# A nanobody against UCP020217 from Desulfonema limicola

## The starting design and its footprint

The target was UCP020217 from Desulfonema limicola, or possibly one domain of it: MYREKKGNILGRHRNLAWKLAEEAAGLLKKLFCAQKVVVFGSLTSETNFTEWSDIDLAAWGLPLCDYYKAVAAVTGLSPDFEINLVVPGMCSESLLKKIMTQGIAI

The starting design was a 118-residue nanobody: EVQLQESGGGLVQAGGSLRLSCAASGSIANVIYNGWYRQAPGKQREVVAVIIDNGSKYYVDSVKGRFTISRDNAKNTVYLQMNSLKPEDTAVYYCNVVTFGGSIKVEWGKGTLVTVSS

This is the structural model for those sequences.
Amino acid sequence: MYREKKGNILGRHRNLAWKLAEEAAGLLKKLFCAQKVVVFGSLTSETNFTEWSDIDLAAWGLPLCDYYKAVAAVTGLSPDFEINLVVPGMCSESLLKKIMTQGIAI
Amino acid sequence: EVQLQESGGGLVQAGGSLRLSCAASGSIANVIYNGWYRQAPGKQREVVAVIIDNGSKYYVDSVKGRFTISRDNAKNTVYLQMNSLKPEDTAVYYCNVVTFGGSIKVEWGKGTLVTVSS
Repeated sequence: MYREKKGNILGRHRNLAWKLAEEAAGLLKKLFCAQKVVVFGSLTSETNFTEWSDIDLAAWGLPLCDYYKAVAAVTGLSPDFEINLVVPGMCSESLLKKIMTQGIAI
Repeated sequence: EVQLQESGGGLVQAGGSLRLSCAASGSIANVIYNGWYRQAPGKQREVVAVIIDNGSKYYVDSVKGRFTISRDNAKNTVYLQMNSLKPEDTAVYYCNVVTFGGSIKVEWGKGTLVTVSS
């Protein structure tokens, strides 16, 4: 019972993180010209996302000169979650491959 | 060091209007982002409206057409005009500011209560 209640709390935490990721994607698309946003990392796993996990986003179409402004904007969205934002030009080939094969477009 | 002071909250009947203000005190530079957020009892704080340094604005769908964010740079004050208020808008409203002067810094206000009665 205690483990089931903790699992339900972590499931609700993950659902809140997904809602915030969708809000961040909307903001990036409307304010920063992002054409595609992909969630990757532990949020894409039902079992690996914990209370301490970050929300990992990749954005295409975002001008590099606006990158720090975009990071600032998503950082301001919530005090409860840390959002890490990357753009393809900042990614190693291996990270980009993981994002494109394991990520979820939103 | 920046401190944010919200004002303009209170009790209002459904259909009414309120204007919230968020005034920054102290020296403020390199503002990129101002936001308004709300937290209803038992719920997580959620974004309501955002204005960035080029004047572009973002609103959550539930307030589009009813709420307007604006900024007066001369007064270092951000406003939220709230029209056609609904009981569902009842919450503590918080403002924040995000600056970048070599690192990203976020400052939050203390909140102002808005209660919308039916």

Residues are numbered sequentially along each chain, with no antibody scheme. All structures and binding outcomes here were predicted by computation, and none was measured.

The nanobody lay across two helical stretches of the target. CDR1 and CDR3 covered the stretch from Y68 to G76, while CDR2 rested on L27, K30, L31 and the loop residue F32. The binder's Y37 and N96 hydrogen-bonded to the backbone of target G76, and its D53 and E46 formed salt bridges with target K69 and K19. Each mutant was built on, and compared with, the best design so far, called the reference. Substitutions always refer to the binder.

## Contacts with target V71, A72 and K69

I104->V shortened a CDR3 side chain that packed on target V71 and A72. The predicted verdict was a loss. The mutant could not be placed reliably on the target, which suggests that isoleucine's extra carbon helped fill this nonpolar contact.

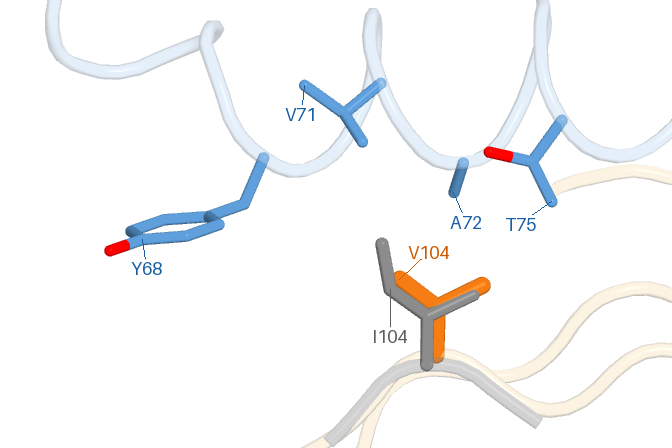
I104->V near target Y68, V71, A72 and T75, with the old side chain gray, the new one orange and target residues blue. These views use one predicted model apiece and draw its polar contacts as dashes; the text goes by what most predictions agree on, which may be fewer bonds.

D53->L replaced the CDR2 aspartate that lay against target K69 and paired with its charge. So edited, the binder was expected to bind far less strongly. No dependable pose emerged. Leucine cannot form a salt bridge and apparently offered nothing in exchange.

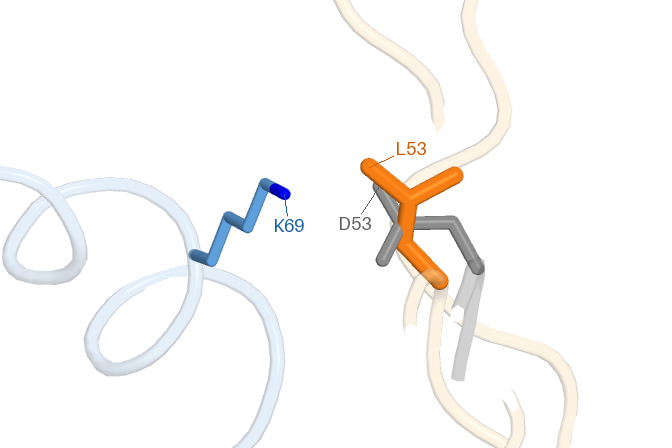
D53->L beside target K69, with the mutant laid onto the earlier design's pose.

## CDR2 against target L27, K30 and L31

K57->T + Y58->W changed a lysine that grazed target L31 and a tyrosine that packed on L27, K30 and L31. This binder was predicted to bind more avidly and became the reference. W58 kept those contacts and reached target E23 and G26, the backbone of T57 hydrogen-bonded to K30, and binder V50 now met L27. The larger ring plausibly suited the flat surface left by G26, though neither substitution was tried alone.

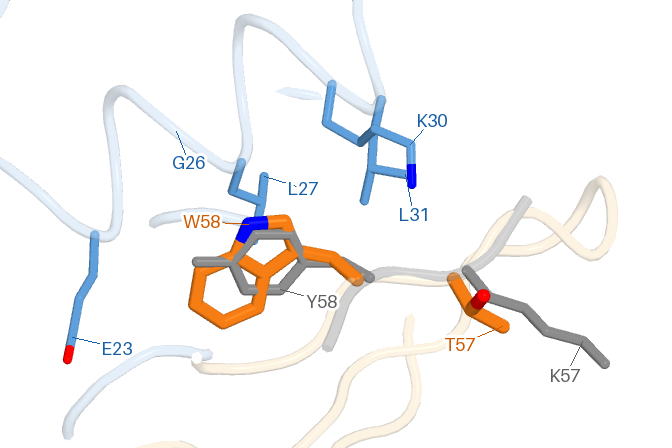
K57->T + Y58->W with target E23, G26, L27, K30 and L31.

S56->G removed a side chain that only brushed target L31. The mutant was modelled as binding more tightly and was carried forward. G56 touched L31 just as lightly, so contacts do not explain the gain. Glycine may have eased the CDR2 turn.

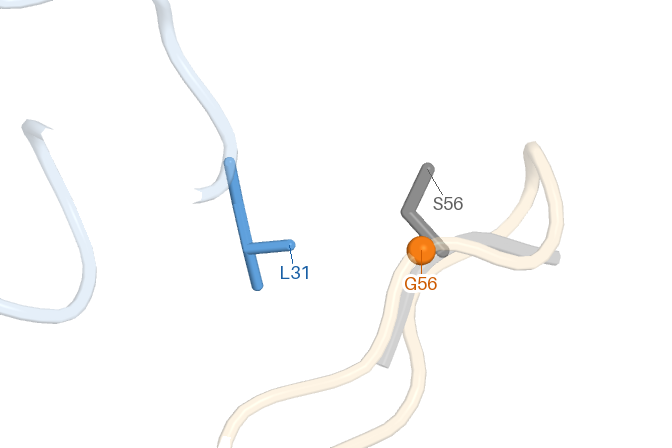
S56->G near target L31.

## CDR1, CDR2 and CDR3 across both helices

I32->W + G56->S enlarged a CDR1 residue that packed on target K69 and A72, and restored serine at the edge of L31. The computed complex seemed about as tightly bound, and the reference stayed. W32 added target Y68, but binder F100 lost that contact. Since serine had done less well at 56, tryptophan may have offset a cost there.

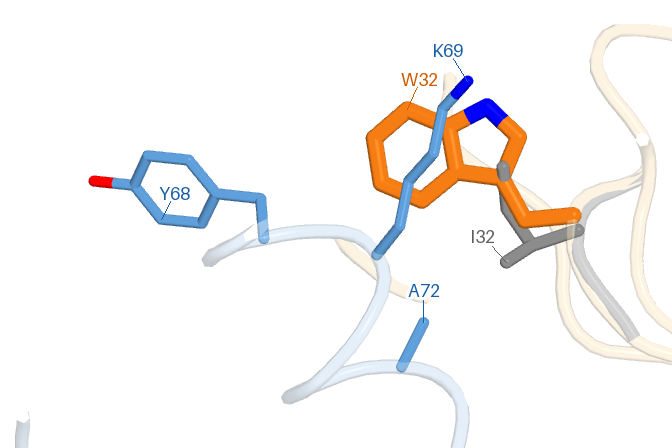
I32->W with target Y68, K69 and A72.

V50->L + I104->L altered the valine on target L27 and the isoleucine on V71, A72 and, by now, T75. Predicted affinity worsened sharply, and the pose became uncertain. Both substitutions preserved hydrophobicity while moving the branch point, so shape probably mattered at one or both sites.

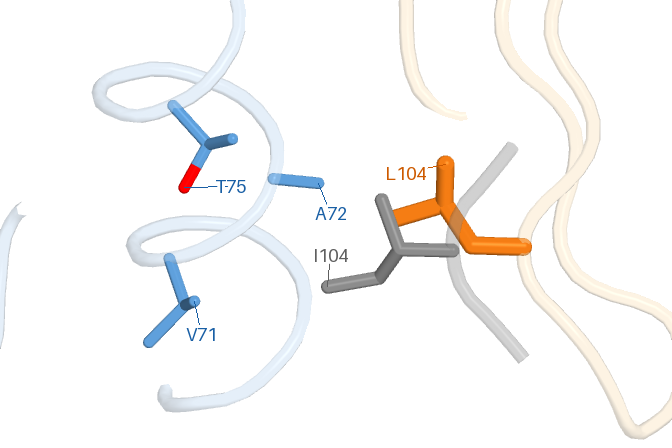
I104->L with target V71, A72 and T75.

I32->S + G56->D put polar groups where isoleucine had covered target K69 and A72 and glycine had skimmed L31. The computed verdict was a large loss. S32 retained only a faint touch on A72, and D56 made no new contact. Lost packing, an acid near leucine or a less flexible turn could each have contributed.

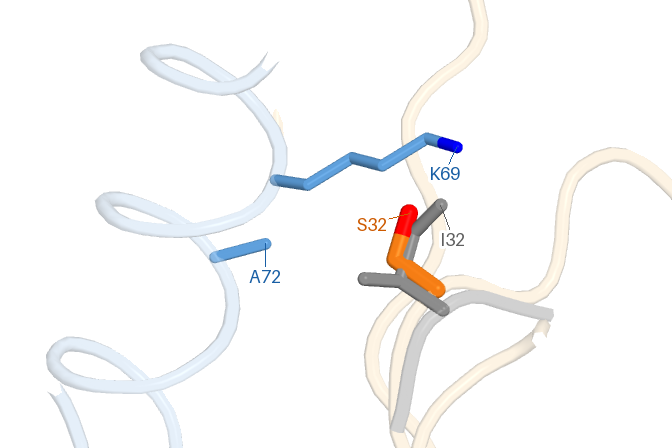
I32->S near target K69 and A72.

D53->E + T57->V lengthened the acid paired with target K69 and removed the hydroxyl from a threonine lightly touching K30 and L31. With these changes, the binder was expected to bind less strongly. E53 kept the salt bridge and packed on K69, while V57 stayed peripheral. The contacts leave the decline unexplained.

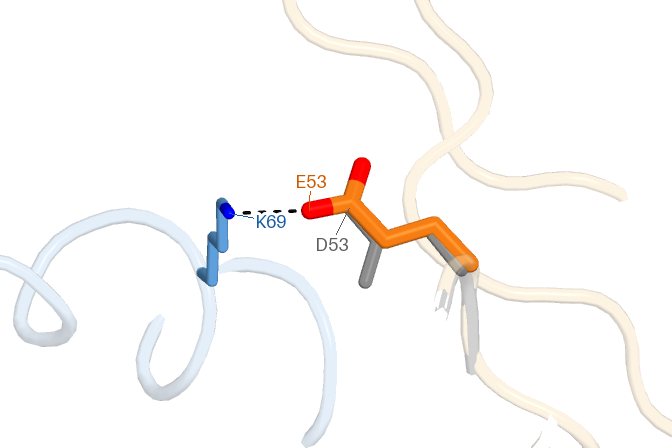
D53->E beside target K69.

G56->P + I104->M replaced the glycine near target L31 and the isoleucine on V71, A72 and T75. This binder was predicted to bind far less avidly than the reference. Its placement was unreliable. Proline may have strained the turn, and flexible methionine may have fitted the helix less snugly.

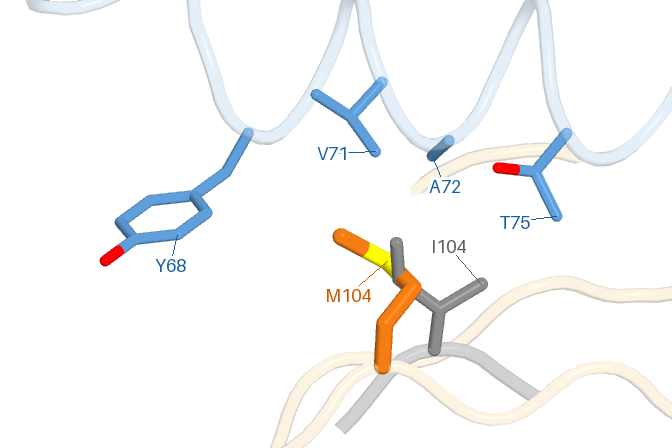
I104->M with target Y68, V71, A72 and T75.

Y33->W + I104->S enlarged the CDR1 ring on target A73 and G76 and shrank the residue on V71, A72 and T75. The mutant was modelled as binding much less tightly. W33 packed on target L27, A73 and L77, and binder V106 reached T75 and G76, but S104 held only A72. Binder I32 also lost A72, and W58 lost E23 and G26. Such scattered changes suggest that the whole binder had shifted.

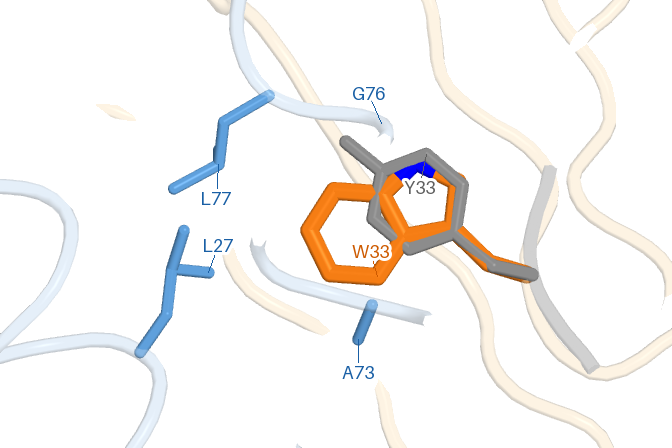
Y33->W among target L27, A73, G76 and L77.

## CDR3 and the region of target Y68

F100->V trimmed the CDR3 ring that packed on target Y68. The predicted complex seemed more tightly bound, and this mutant became the reference. V100 made only glancing contact with A72, so added packing there was not the reason. A compact, beta-branched residue may have suited the loop better.

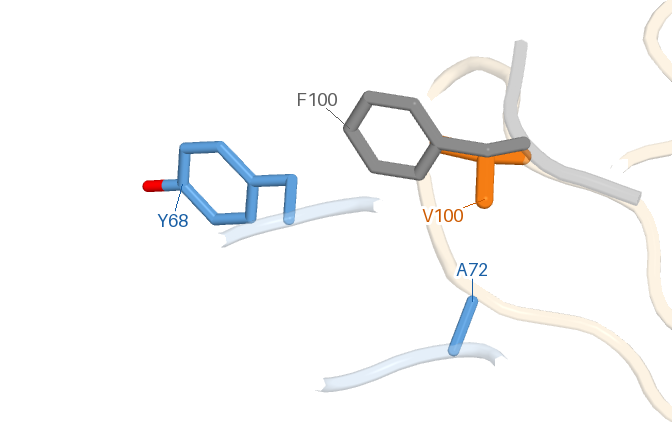
F100->V near target Y68 and A72.

K105->V changed a CDR3 residue with no steady hold on the target. Predicted affinity was roughly maintained, and the substitution was not kept. Valine also stayed clear of the target, as expected for a position outside the interface.

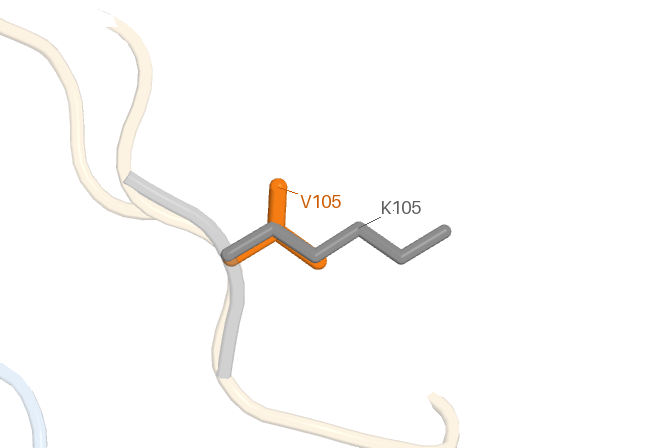
K105->V, with no target residue close enough to draw.

## Around target F32, K69 and A73

D53->Y put an aromatic ring in place of the acid that bridged to target K69. The predicted verdict was a loss. Y53 packed on K69, as a ring can along a lysine's carbon chain, but in this setting that apparently did not repay the lost charge pair.

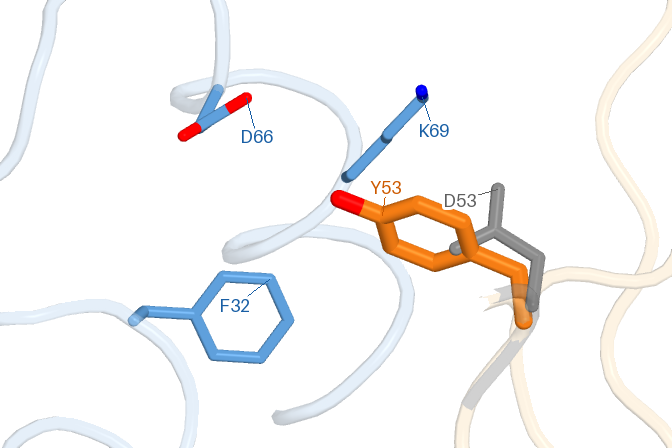
D53->Y with target F32, D66 and K69.

I52->V + V98->I took a carbon from the residue on target L31 and F32 and added one to the residue on A72. Edited this way, the binder was expected to bind far less strongly. No convincing pose was found. A gap at the first site or crowding at the second could account for it.

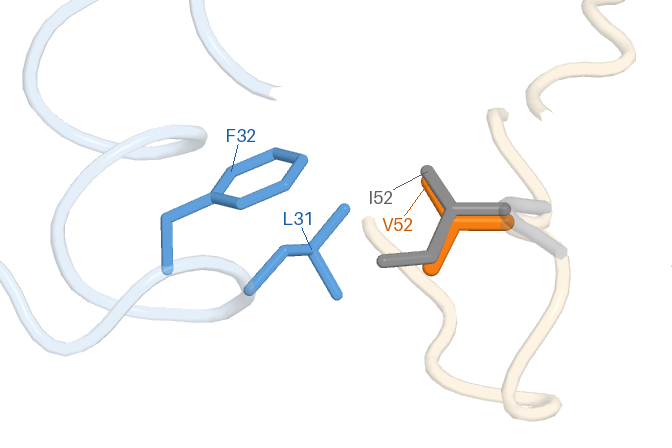
I52->V with target L31 and F32.

I32->R + D53->T replaced the isoleucine on target K69 and A72 and the aspartate paired with K69. This binder was predicted to bind much less avidly, and its pose was in doubt. Adding a positive charge beside the lysine while removing its acidic partner probably made the site repulsive.

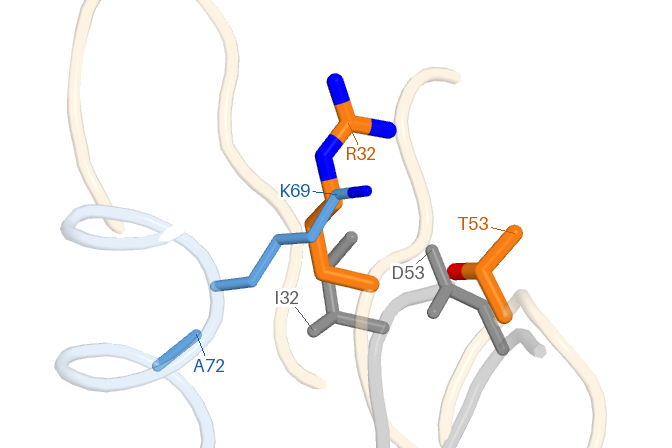
I32->R + D53->T near target K69 and A72.

Y33->S + D53->Y removed the ring on target A73 and G76 and again exchanged the K69 salt bridge for tyrosine. The mutant was modelled as binding more tightly and became the reference. S33 only brushed A73, and Y53 packed on K69. Elsewhere, binder R45 met target P79, and V106 met T75 and G76. Because D53->Y alone had been a predicted loss on the same reference, Y33->S made the difference in this pairing, although it was never tried by itself. Removing one ring may have made room for the other or let the binder settle closer.

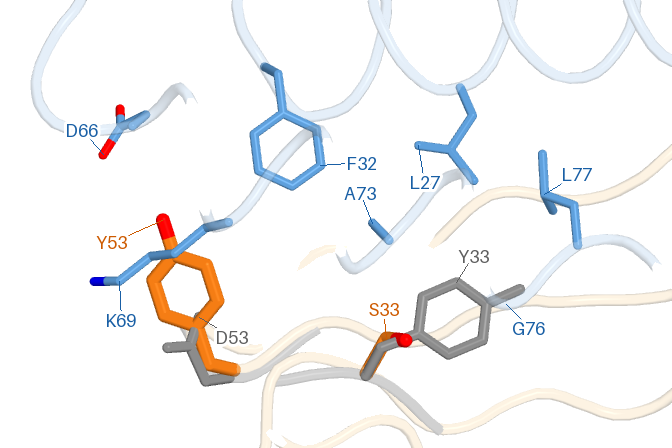
Y33->S + D53->Y with target L27, F32, D66, K69, A73, G76 and L77.

## The target helix from Y68 to G76

I32->G + N96->D stripped the side chain from the contact with target K69 and A72 and changed the asparagine bonded to the G76 backbone. The computed complex seemed far more loosely bound, with no trustworthy pose. Glycine offers little packing, and aspartate cannot donate a hydrogen bond to a backbone carbonyl, so either may have been responsible.

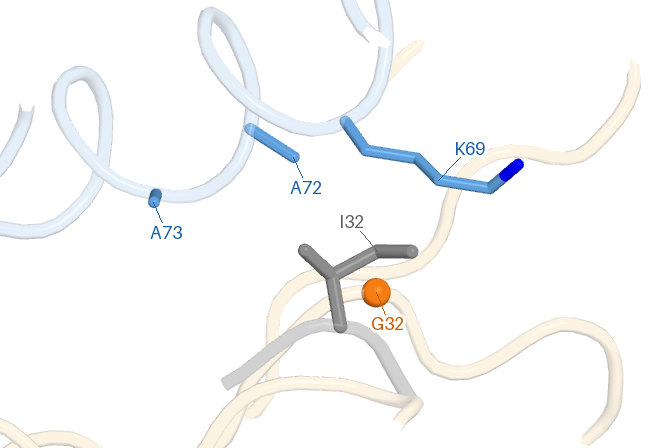
I32->G near target K69, A72 and A73.

V100->L + I104->M changed a valine that by then packed on target Y68 and an isoleucine spanning Y68, V71, A72 and T75. Predicted affinity worsened greatly. L100 kept Y68, but M104 held only A72 and T75, and the contacts from binder R45 and V106 disappeared. A poorer fit at 104 would agree with the earlier mutants there, though leucine may share the blame.

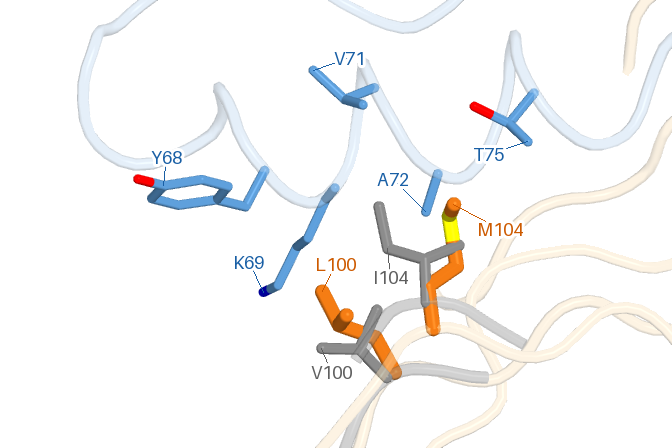
V100->L + I104->M with target Y68, K69, V71, A72 and T75.

## What the target wants from a binder

The best design carried Y33->S + D53->Y + S56->G + K57->T + Y58->W + F100->V. It had a confidently modelled interface and was predicted to bind far better than the start: EVQLQESGGGLVQAGGSLRLSCAASGSIANVISNGWYRQAPGKQREVVAVIIYNGGTWYVDSVKGRFTISRDNAKNTVYLQMNSLKPEDTAVYYCNVVTVGGSIKVEWGKGTLVTVSS

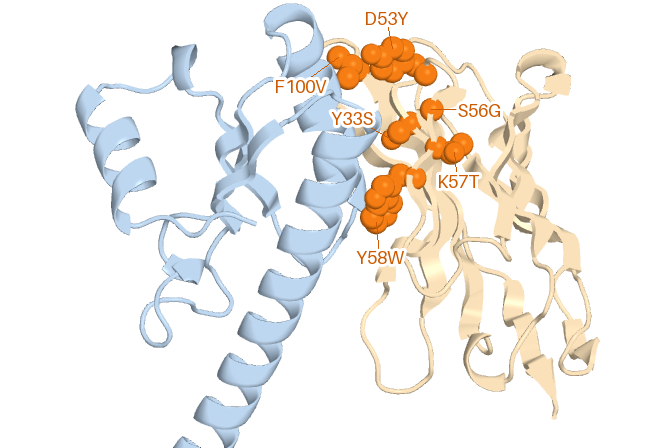
The final complex, with the target pale blue, the binder pale orange and the side chains that differ from the start as orange spheres.

The predictions favored closely fitted nonpolar side chains along the target helix from Y68 to T75. Binder I104 appeared central, since every mutant that replaced it fell behind, although only valine was tried alone. Position 32 seemed to need hydrophobic bulk, with isoleucine retained and tryptophan tolerated, while valine was preferred to phenylalanine at 100. On the other helix, they favored W58 spread from target E23 to L31, together with T57 and a glycine at 56.

At target K69, the predictions favored binder D53 while Y33 was present, but preferred the pair S33 and Y53 overall. The salt bridge was therefore dispensable in the right setting. The best design also kept the hydrogen bonds from binder Y37 and N96 to target G76 and the salt bridge from E46 to K19, none of which was tested in isolation.

The predictions argued against leucine at 53 and, from paired substitutions only, against serine, glycine or arginine at 32, proline or aspartate at 56, and aspartate at 96. Even conservative changes to binder V50, I52 and V98 came in mutants that fared badly, so the predictions favor preserving the shape of these side chains as well as their hydrophobicity.